# Side-chain swaps in a minibinder against a DUF721 domain-containing protein

The target was a DUF721 domain-containing protein from Bacteroidia.

Target sequence: MRKRNTESIGEVLRQFFEENQFFKRKFAESRAVTGWSKLLGSMISSYTTNIYLRNGVLYVSLSSSVLRSELMMAKDKLIAKLNEHAGMPVVNDIVFR

Starting binder: SAAADRARQRELRHIERVARITKQRLIDLYDDLTAGKDPEGPAARELKRQFLRSMREFEQVIERHMERVRARP

Co-folded model of the target and the binder:
């Protein structure tokens, strides 16, 4: 059994961020938003004119109607990949504009 | 012992440095979350309350850990 008074700062912080749901969720939401360009690559990022997450809905503005239509057909896969990247389920839907 | 005292002081300084860096990351997160938003809306006020509460919890966890390190034999 590990002695508690010999914990490292790294272990203390890991536990804090696992237990503090506000920070845990907000970091995951940030990773989901930044994950858009990371997962989809520079070409799709160049057509993305605005992106933000609100109340579990990721709003994505695209300057190409063809790309918008193609991504709409892949919505469920995108949600799964974004949540995997985020580390928890923070994206419930994507609204393309 | 002198060696133990030096090790404790090194660890306390390390904790302070890590806490300072982490606190700045939390402040940067908050700044990003509030950028370009109405600061007087009810959602923004609730976000601020949650952030401040969670920041106080972070500071308490750090201080409690530092007290544990200070108390080592």
């Amino acid at each position: 059994m590990r002695k508690r008074n010999t914990e490292s700062i790294g272990e203390v912080l890991r536990q804090f961020f696992e237990e503090n749901q506000f920070f845990k969720r907000k970091f995951a939401e940030s990773r989901a938003v930044t994950g858009w360009s990371k997962l989809l690559g520079s070409m799709i990022s160049s057509y993305t004119t605005n992106i933000y997450l609100r109340n579990g809905v990721l709003y994505v503005s695209l300057s190409s109607s063809v790309l918008r239509s193609e991504l709409m057909m892949a919505k469920d896969k995108l949600i799964a990949k974004l949540n995997e990247h985020a580390g928890m389920p923070v994206v419930n839907d994507i609204v393309f504009r | 012992s002198a060696a133990a005292d030096r090790a404790r002081q090194r660890e306390l300084r390390h904790i302070e440095r890590v806490a300072r860096i982490t606190k700045q990351r939390l402040i940067d997160l908050y700044d990003d979350l509030t950028a370009g938003k109405d600061p007087e809306g009810p959602a923004a006020r609730e976000l601020k309350r949650q952030f401040l509460r969670s920041m106080r919890e972070f500071e308490q966890v750090i201080e409690r850990h530092m007290e544990r390190v200070r108390a080592r034999p």

Binding was never measured, and all structures and outcomes described here are computed predictions.

## L to F at position 26, L to Y at position 47, R to Y at position 72

This variant was predicted to bind less well than its parent, the best design so far. In binder helix 1, F26 kept leucine's contacts with target F17, F23 and F27 and added F16, but binder T22 lost target F17. In helix 2, Y47 reached target K26 as well as F22. Near the C-terminus, Y72 lay against target R4 and T6, giving up a hydrogen bond to the N5 backbone. The added aromatic contacts may not have offset these losses.

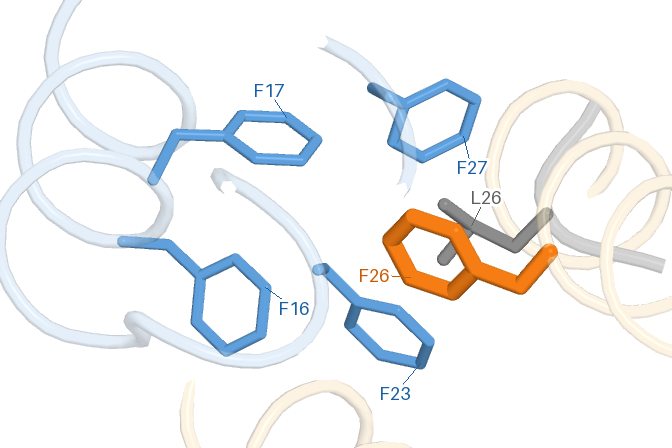
L to F at position 26 beside target F16, F17, F23 and F27, with the old side chain gray, the new one orange and target residues blue. These views use one predicted model apiece and draw its polar contacts as dashes; the text goes by what most predictions agree on, which may be fewer bonds.

## I to K at position 15, L to W at position 33, R to N at position 72

These swaps were expected to weaken binding greatly, and no reliable complex emerged. In the parent, helix 1 residues I15 and L33 rested on target I9 and K26, while R72 bonded to the N5 backbone. Charge beside I9, extra bulk or a shorter reach could each have been responsible.

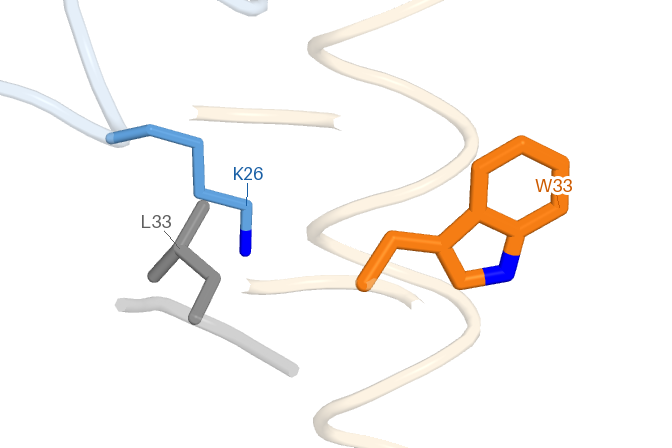
L to W at position 33 near target K26, with the variant laid onto the parent's pose.

## V to A at position 18, E to N at position 57, V to I at position 61

The predicted result was a large loss, with the binder's placement uncertain. Binder V18 and V61 had covered target I9 and F16, and E57 had hydrogen-bonded to N20. Alanine may have left I9 poorly covered, but no swap was isolated.

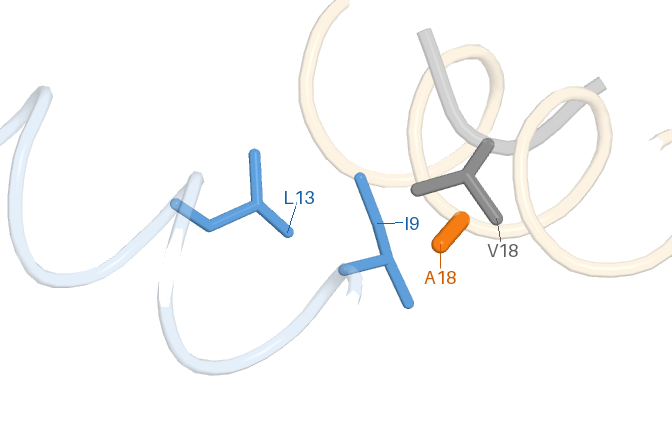
V to A at position 18, with target I9 and L13.

## L to E at position 26, L to Q at position 29, M to L at position 55

This variant lost much of its predicted affinity. Binder E26 formed a salt bridge with target K26 and stayed against F17 and F23, but left F27. Q29 also left F27, trading packing for a hydrogen bond to target K26, and L55 lost methionine's faint contact with F23. Polar groups probably suited this phenylalanine cluster poorly, even with a lysine to pair with.

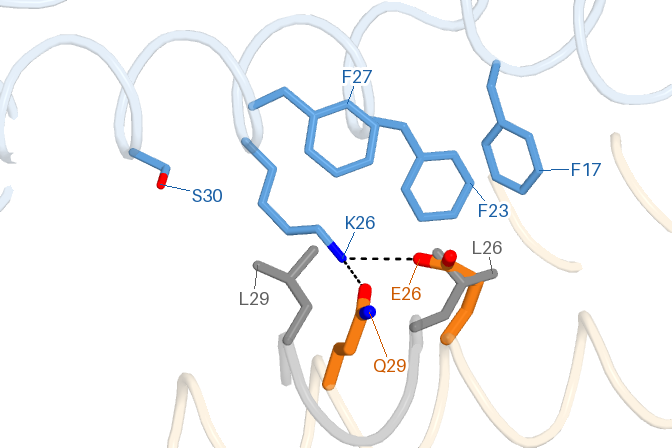
L to E at position 26 and L to Q at position 29, with target F17, F23, K26, F27 and S30.

## V to T at position 61

Modelled affinity stayed level with threonine. Similar in shape to valine, it rested on target F16 in the same way, and binder E57 also met that ring. This helix 2 site appeared to tolerate a hydroxyl.

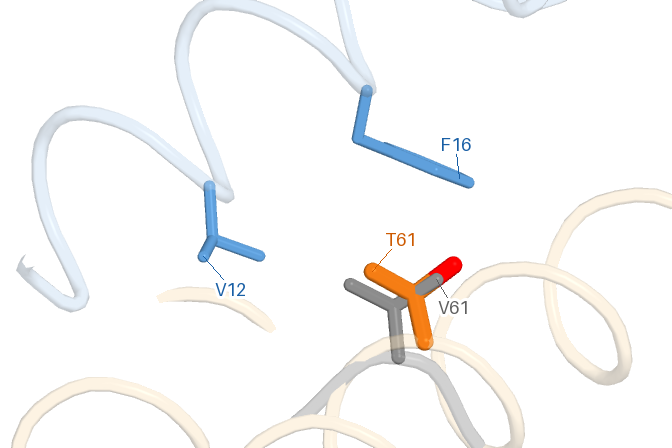
V to T at position 61, with target V12 and F16.

## S to N at position 54

Carrying asparagine, the binder was predicted to bind better, and it became the parent. Both side chains hydrogen-bonded to target N20 and lay against F22 and F23, so the contacts alone did not explain the gain. The longer amide may have fitted this junction of loop and helix more closely.

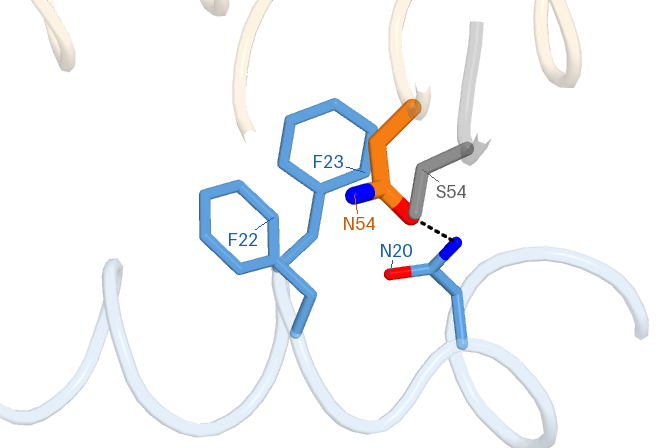
S to N at position 54, with target N20, F22 and F23.

## M to I at position 55, E to D at position 57

These helix 2 swaps were computed to be beneficial and were both carried forward. I55 only grazed target F23, as methionine had, while D57 gave up the hydrogen bond to N20 and brushed F16. Elsewhere, binder L33 reached target E29 and binder F51 reached target K26. The benefit may have been indirect and could not be assigned to either swap.

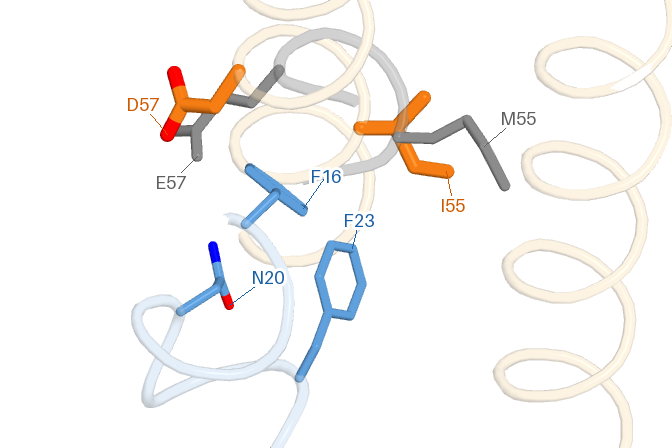
E to D at position 57 and M to I at position 55, with target F16, N20 and F23.

## N to W at position 54

The tryptophan variant was expected to bind far less avidly than the parent, and the complex was unresolved. The indole was probably too large for the space asparagine had occupied between target N20, F22 and F23.

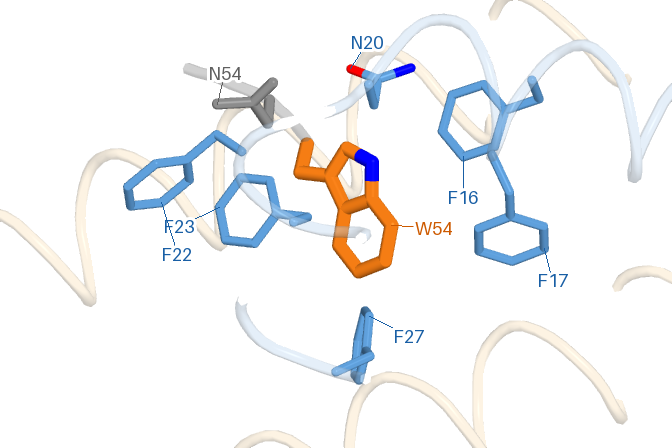
N to W at position 54, with target F16, F17, N20, F22, F23 and F27.

## R to A at position 10, K to R at position 37

The prediction was parity, so the parent was retained. Neither residue at binder position 10 touched the target consistently. In the loop between the binder's helices, R37 kept lysine's packing on target Y52, but lost its hydrogen bond to the L53 backbone and lay near the positively charged R54.

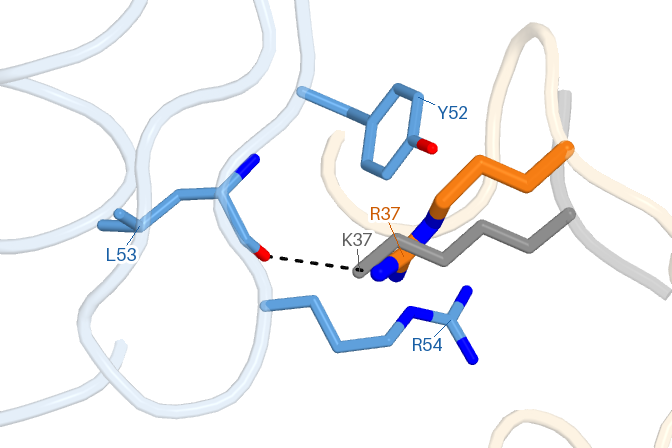
K to R at position 37, with target Y52, L53 and R54.

## L to H at position 33, L to F at position 47

This variant lost predicted affinity. Binder L33 had lain across target K26, E29 and S30, whereas histidine only hydrogen-bonded to K26. F47 retained leucine's contacts with target F22 and K26, but binder K37 and F51 lost target Y52 and K26, respectively. Reduced packing plausibly outweighed the new bond.

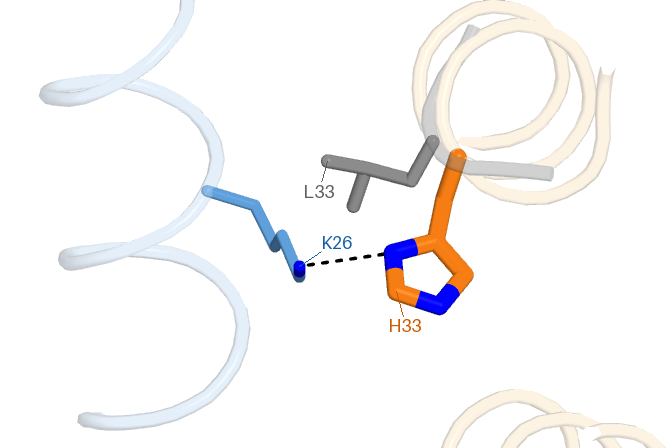
L to H at position 33 near target K26, with the parent laid onto the variant's pose.

## K to A at position 37, Q to F at position 50

Modelled affinity fell sharply. Binder A37 lost lysine's hold on target Y52 and the L53 backbone. F50 added target F23 to the existing F22 contact, and binder R68 gained a salt bridge with target E7. Releasing the target's strand was a plausible cause, although the phenylalanine could not be excluded.

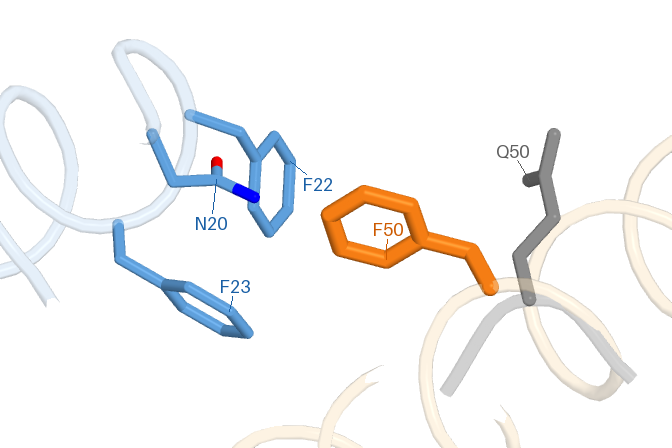
Q to F at position 50 near target N20, F22 and F23, with the parent laid onto the variant's pose.

## Q to E at position 50

With glutamate, the binder was predicted to bind like the parent, which was kept. Both side chains rested on target F22, suggesting that their shared methylene stem mattered more than the charge at the tip.

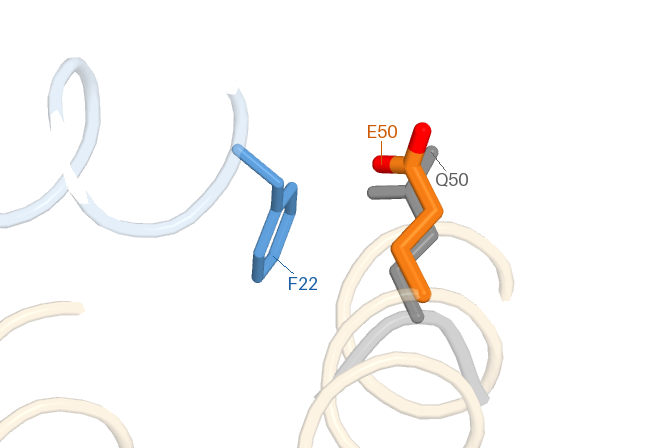
Q to E at position 50, with target F22.

## H to V at position 14, L to E at position 33

These swaps were computed to be strongly detrimental. Binder V14, like histidine, scarcely reached target I9. E33 replaced leucine's packing with a salt bridge to target K26, but sat near the negatively charged E29. The binder shifted, and its K37, F58 and R72 lost contacts with target Y52, F17 and N5. Lost packing and repulsion at position 33 seemed the likelier explanation.

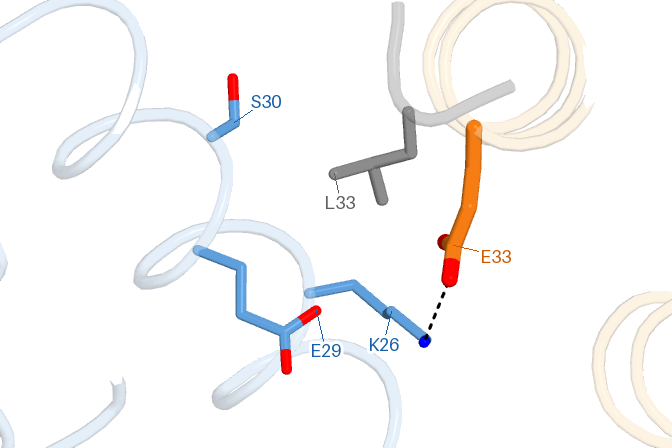
L to E at position 33, with target K26, E29 and S30.

## L to M at position 26, P to Q at position 73

This variant was expected to bind far more weakly and could not be placed reliably. Binder L26 had nestled among target F17, F23 and F27, whereas the terminal P73 had no lasting contact. The cluster may have preferred branched leucine to flexible methionine, though the swaps were not separated.

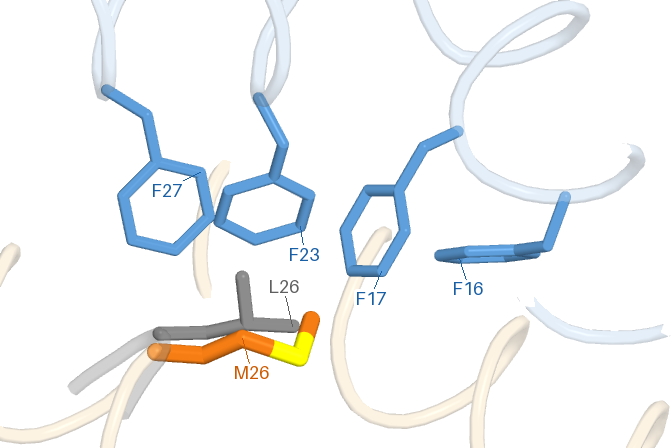
L to M at position 26, with target F16, F17, F23 and F27.

## K to R at position 37, L to E at position 47, Q to E at position 50

The predicted result was a gain, and this variant became the parent. Binder E47 left target F22 and K26 to form a salt bridge with R54. R37 kept the Y52 packing and L53 backbone bond and also lay against R54, despite the positive charges of target R54 and K26 nearby. E50 stayed on F22, and binder G36 gained a backbone hydrogen bond to target N50.

R37 and E50 had each appeared in neutral variants, which pointed to E47 or the combination. Its negative charge may have helped the two arginines sit together.

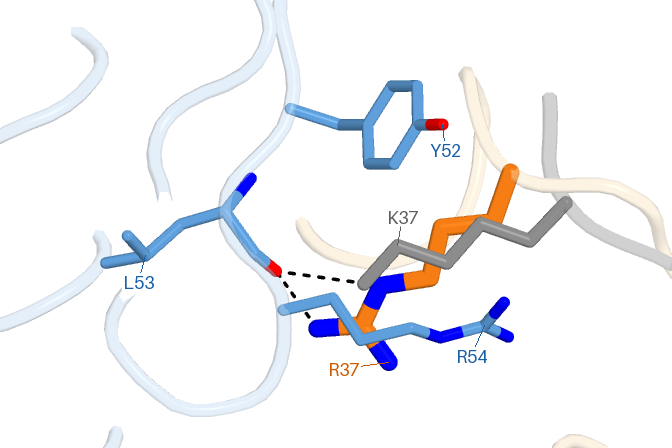
K to R at position 37, with target Y52, L53 and R54.

## E to Q at position 50, N to G at position 54, D to E at position 57

This variant lost predicted affinity. Binder Q50 remained on target F22 and E57 regained the N20 hydrogen bond, but G54 lost its own and only skimmed F16 and F23. Binder E47 switched from target R54 to K26, and R72 lost its bond to N5. Glycine probably left a gap and may have destabilized helix 2.

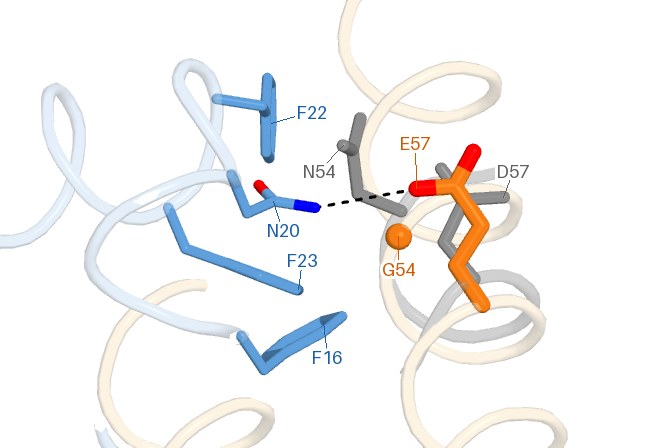
N to G at position 54 and D to E at position 57, with target F16, N20, F22 and F23.

## D to Q at position 57

Computed affinity stayed level, and aspartate was retained. The longer glutamine hydrogen-bonded to target N20, while binder R72 lost its bond to the N5 backbone. Reaching N20 from this position thus brought no evident net benefit.

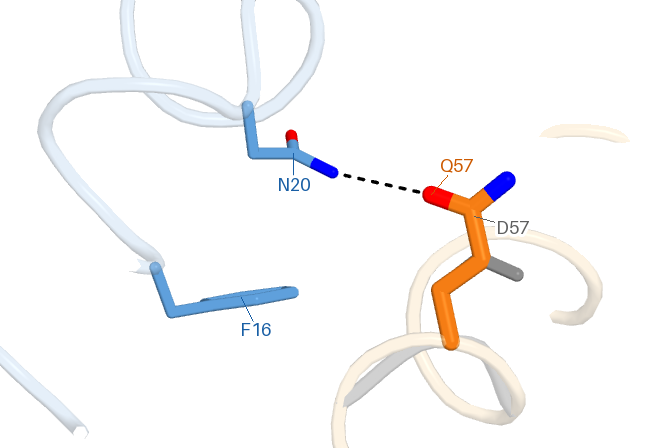
D to Q at position 57, with target F16 and N20.

## R to V at position 37, N to S at position 54

Carrying these swaps, the binder was predicted to bind worse. V37 lost target Y52 and L53 and only brushed R54, and the bonds from binder G36 and E47 to the target's strands disappeared. Binder S54 still met target F22 and F23 but no longer bonded to N20. Both swaps plausibly contributed, since serine had already ranked below asparagine.

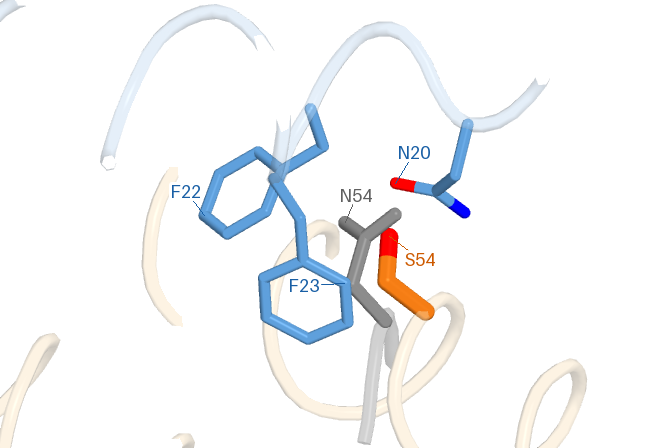
N to S at position 54, with target N20, F22 and F23.

## D to P at position 38, F to L at position 58

These swaps were predicted to be inconsequential and were not kept. In the binder's loop, P38 lay on target Y52, whereas aspartate had grazed R54. In helix 2, L58 retained target F16 and F17 but lost L13, which binder I62 picked up, perhaps compensating for the smaller side chain.

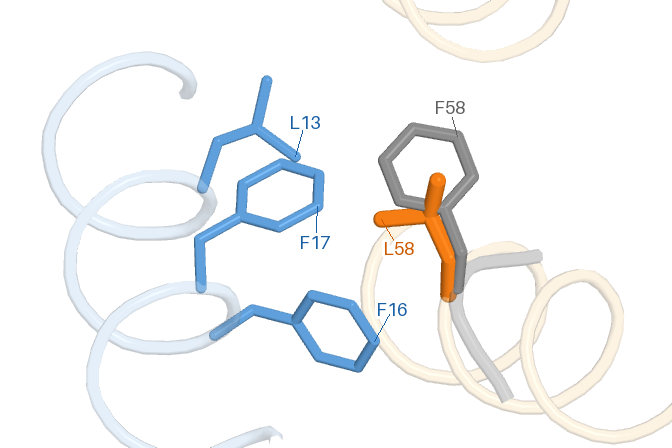
F to L at position 58, with target L13, F16 and F17.

## Final design and the target's preferences

The best design combined R37, E47, E50, N54, I55 and D57. It had a confidently modelled interface and was predicted to bind far better than the starting binder.

Final binder: SAAADRARQRELRHIERVARITKQRLIDLYDDLTAGRDPEGPAAREEKREFLRNIRDFEQVIERHMERVRARP

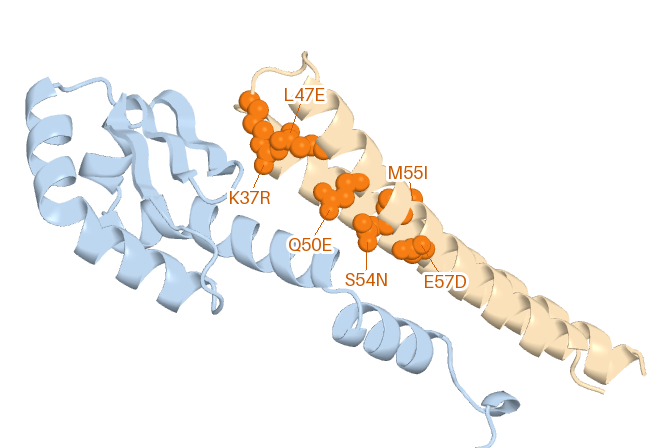
The final complex, with the target pale blue, the binder pale orange and side chains that differ from the start as orange spheres.

The predictions favored a largely hydrophobic face against the target's N-terminal helices. Binder I15, V18 and H65 covered target I9, while T22, L26, L29, F51, I55, F58 and V61 met the cluster of target F16, F17, F22, F23 and F27. Leucine was preferred at binder positions 26, 29 and 33, although alternatives were tested only alongside other swaps.

Around this core, the predictions favored asparagine at binder position 54 for target N20, a long basic residue at 37 for Y52 and the L53 backbone, and, alongside R37, glutamate at 47 for target R54. Glutamine or glutamate served at binder position 50, aspartate or glutamine at 57, and valine or threonine at 61. The changes to avoid were tryptophan or very small residues at 54, short side chains at 37, and trading leucine packing for polar bonds to target K26.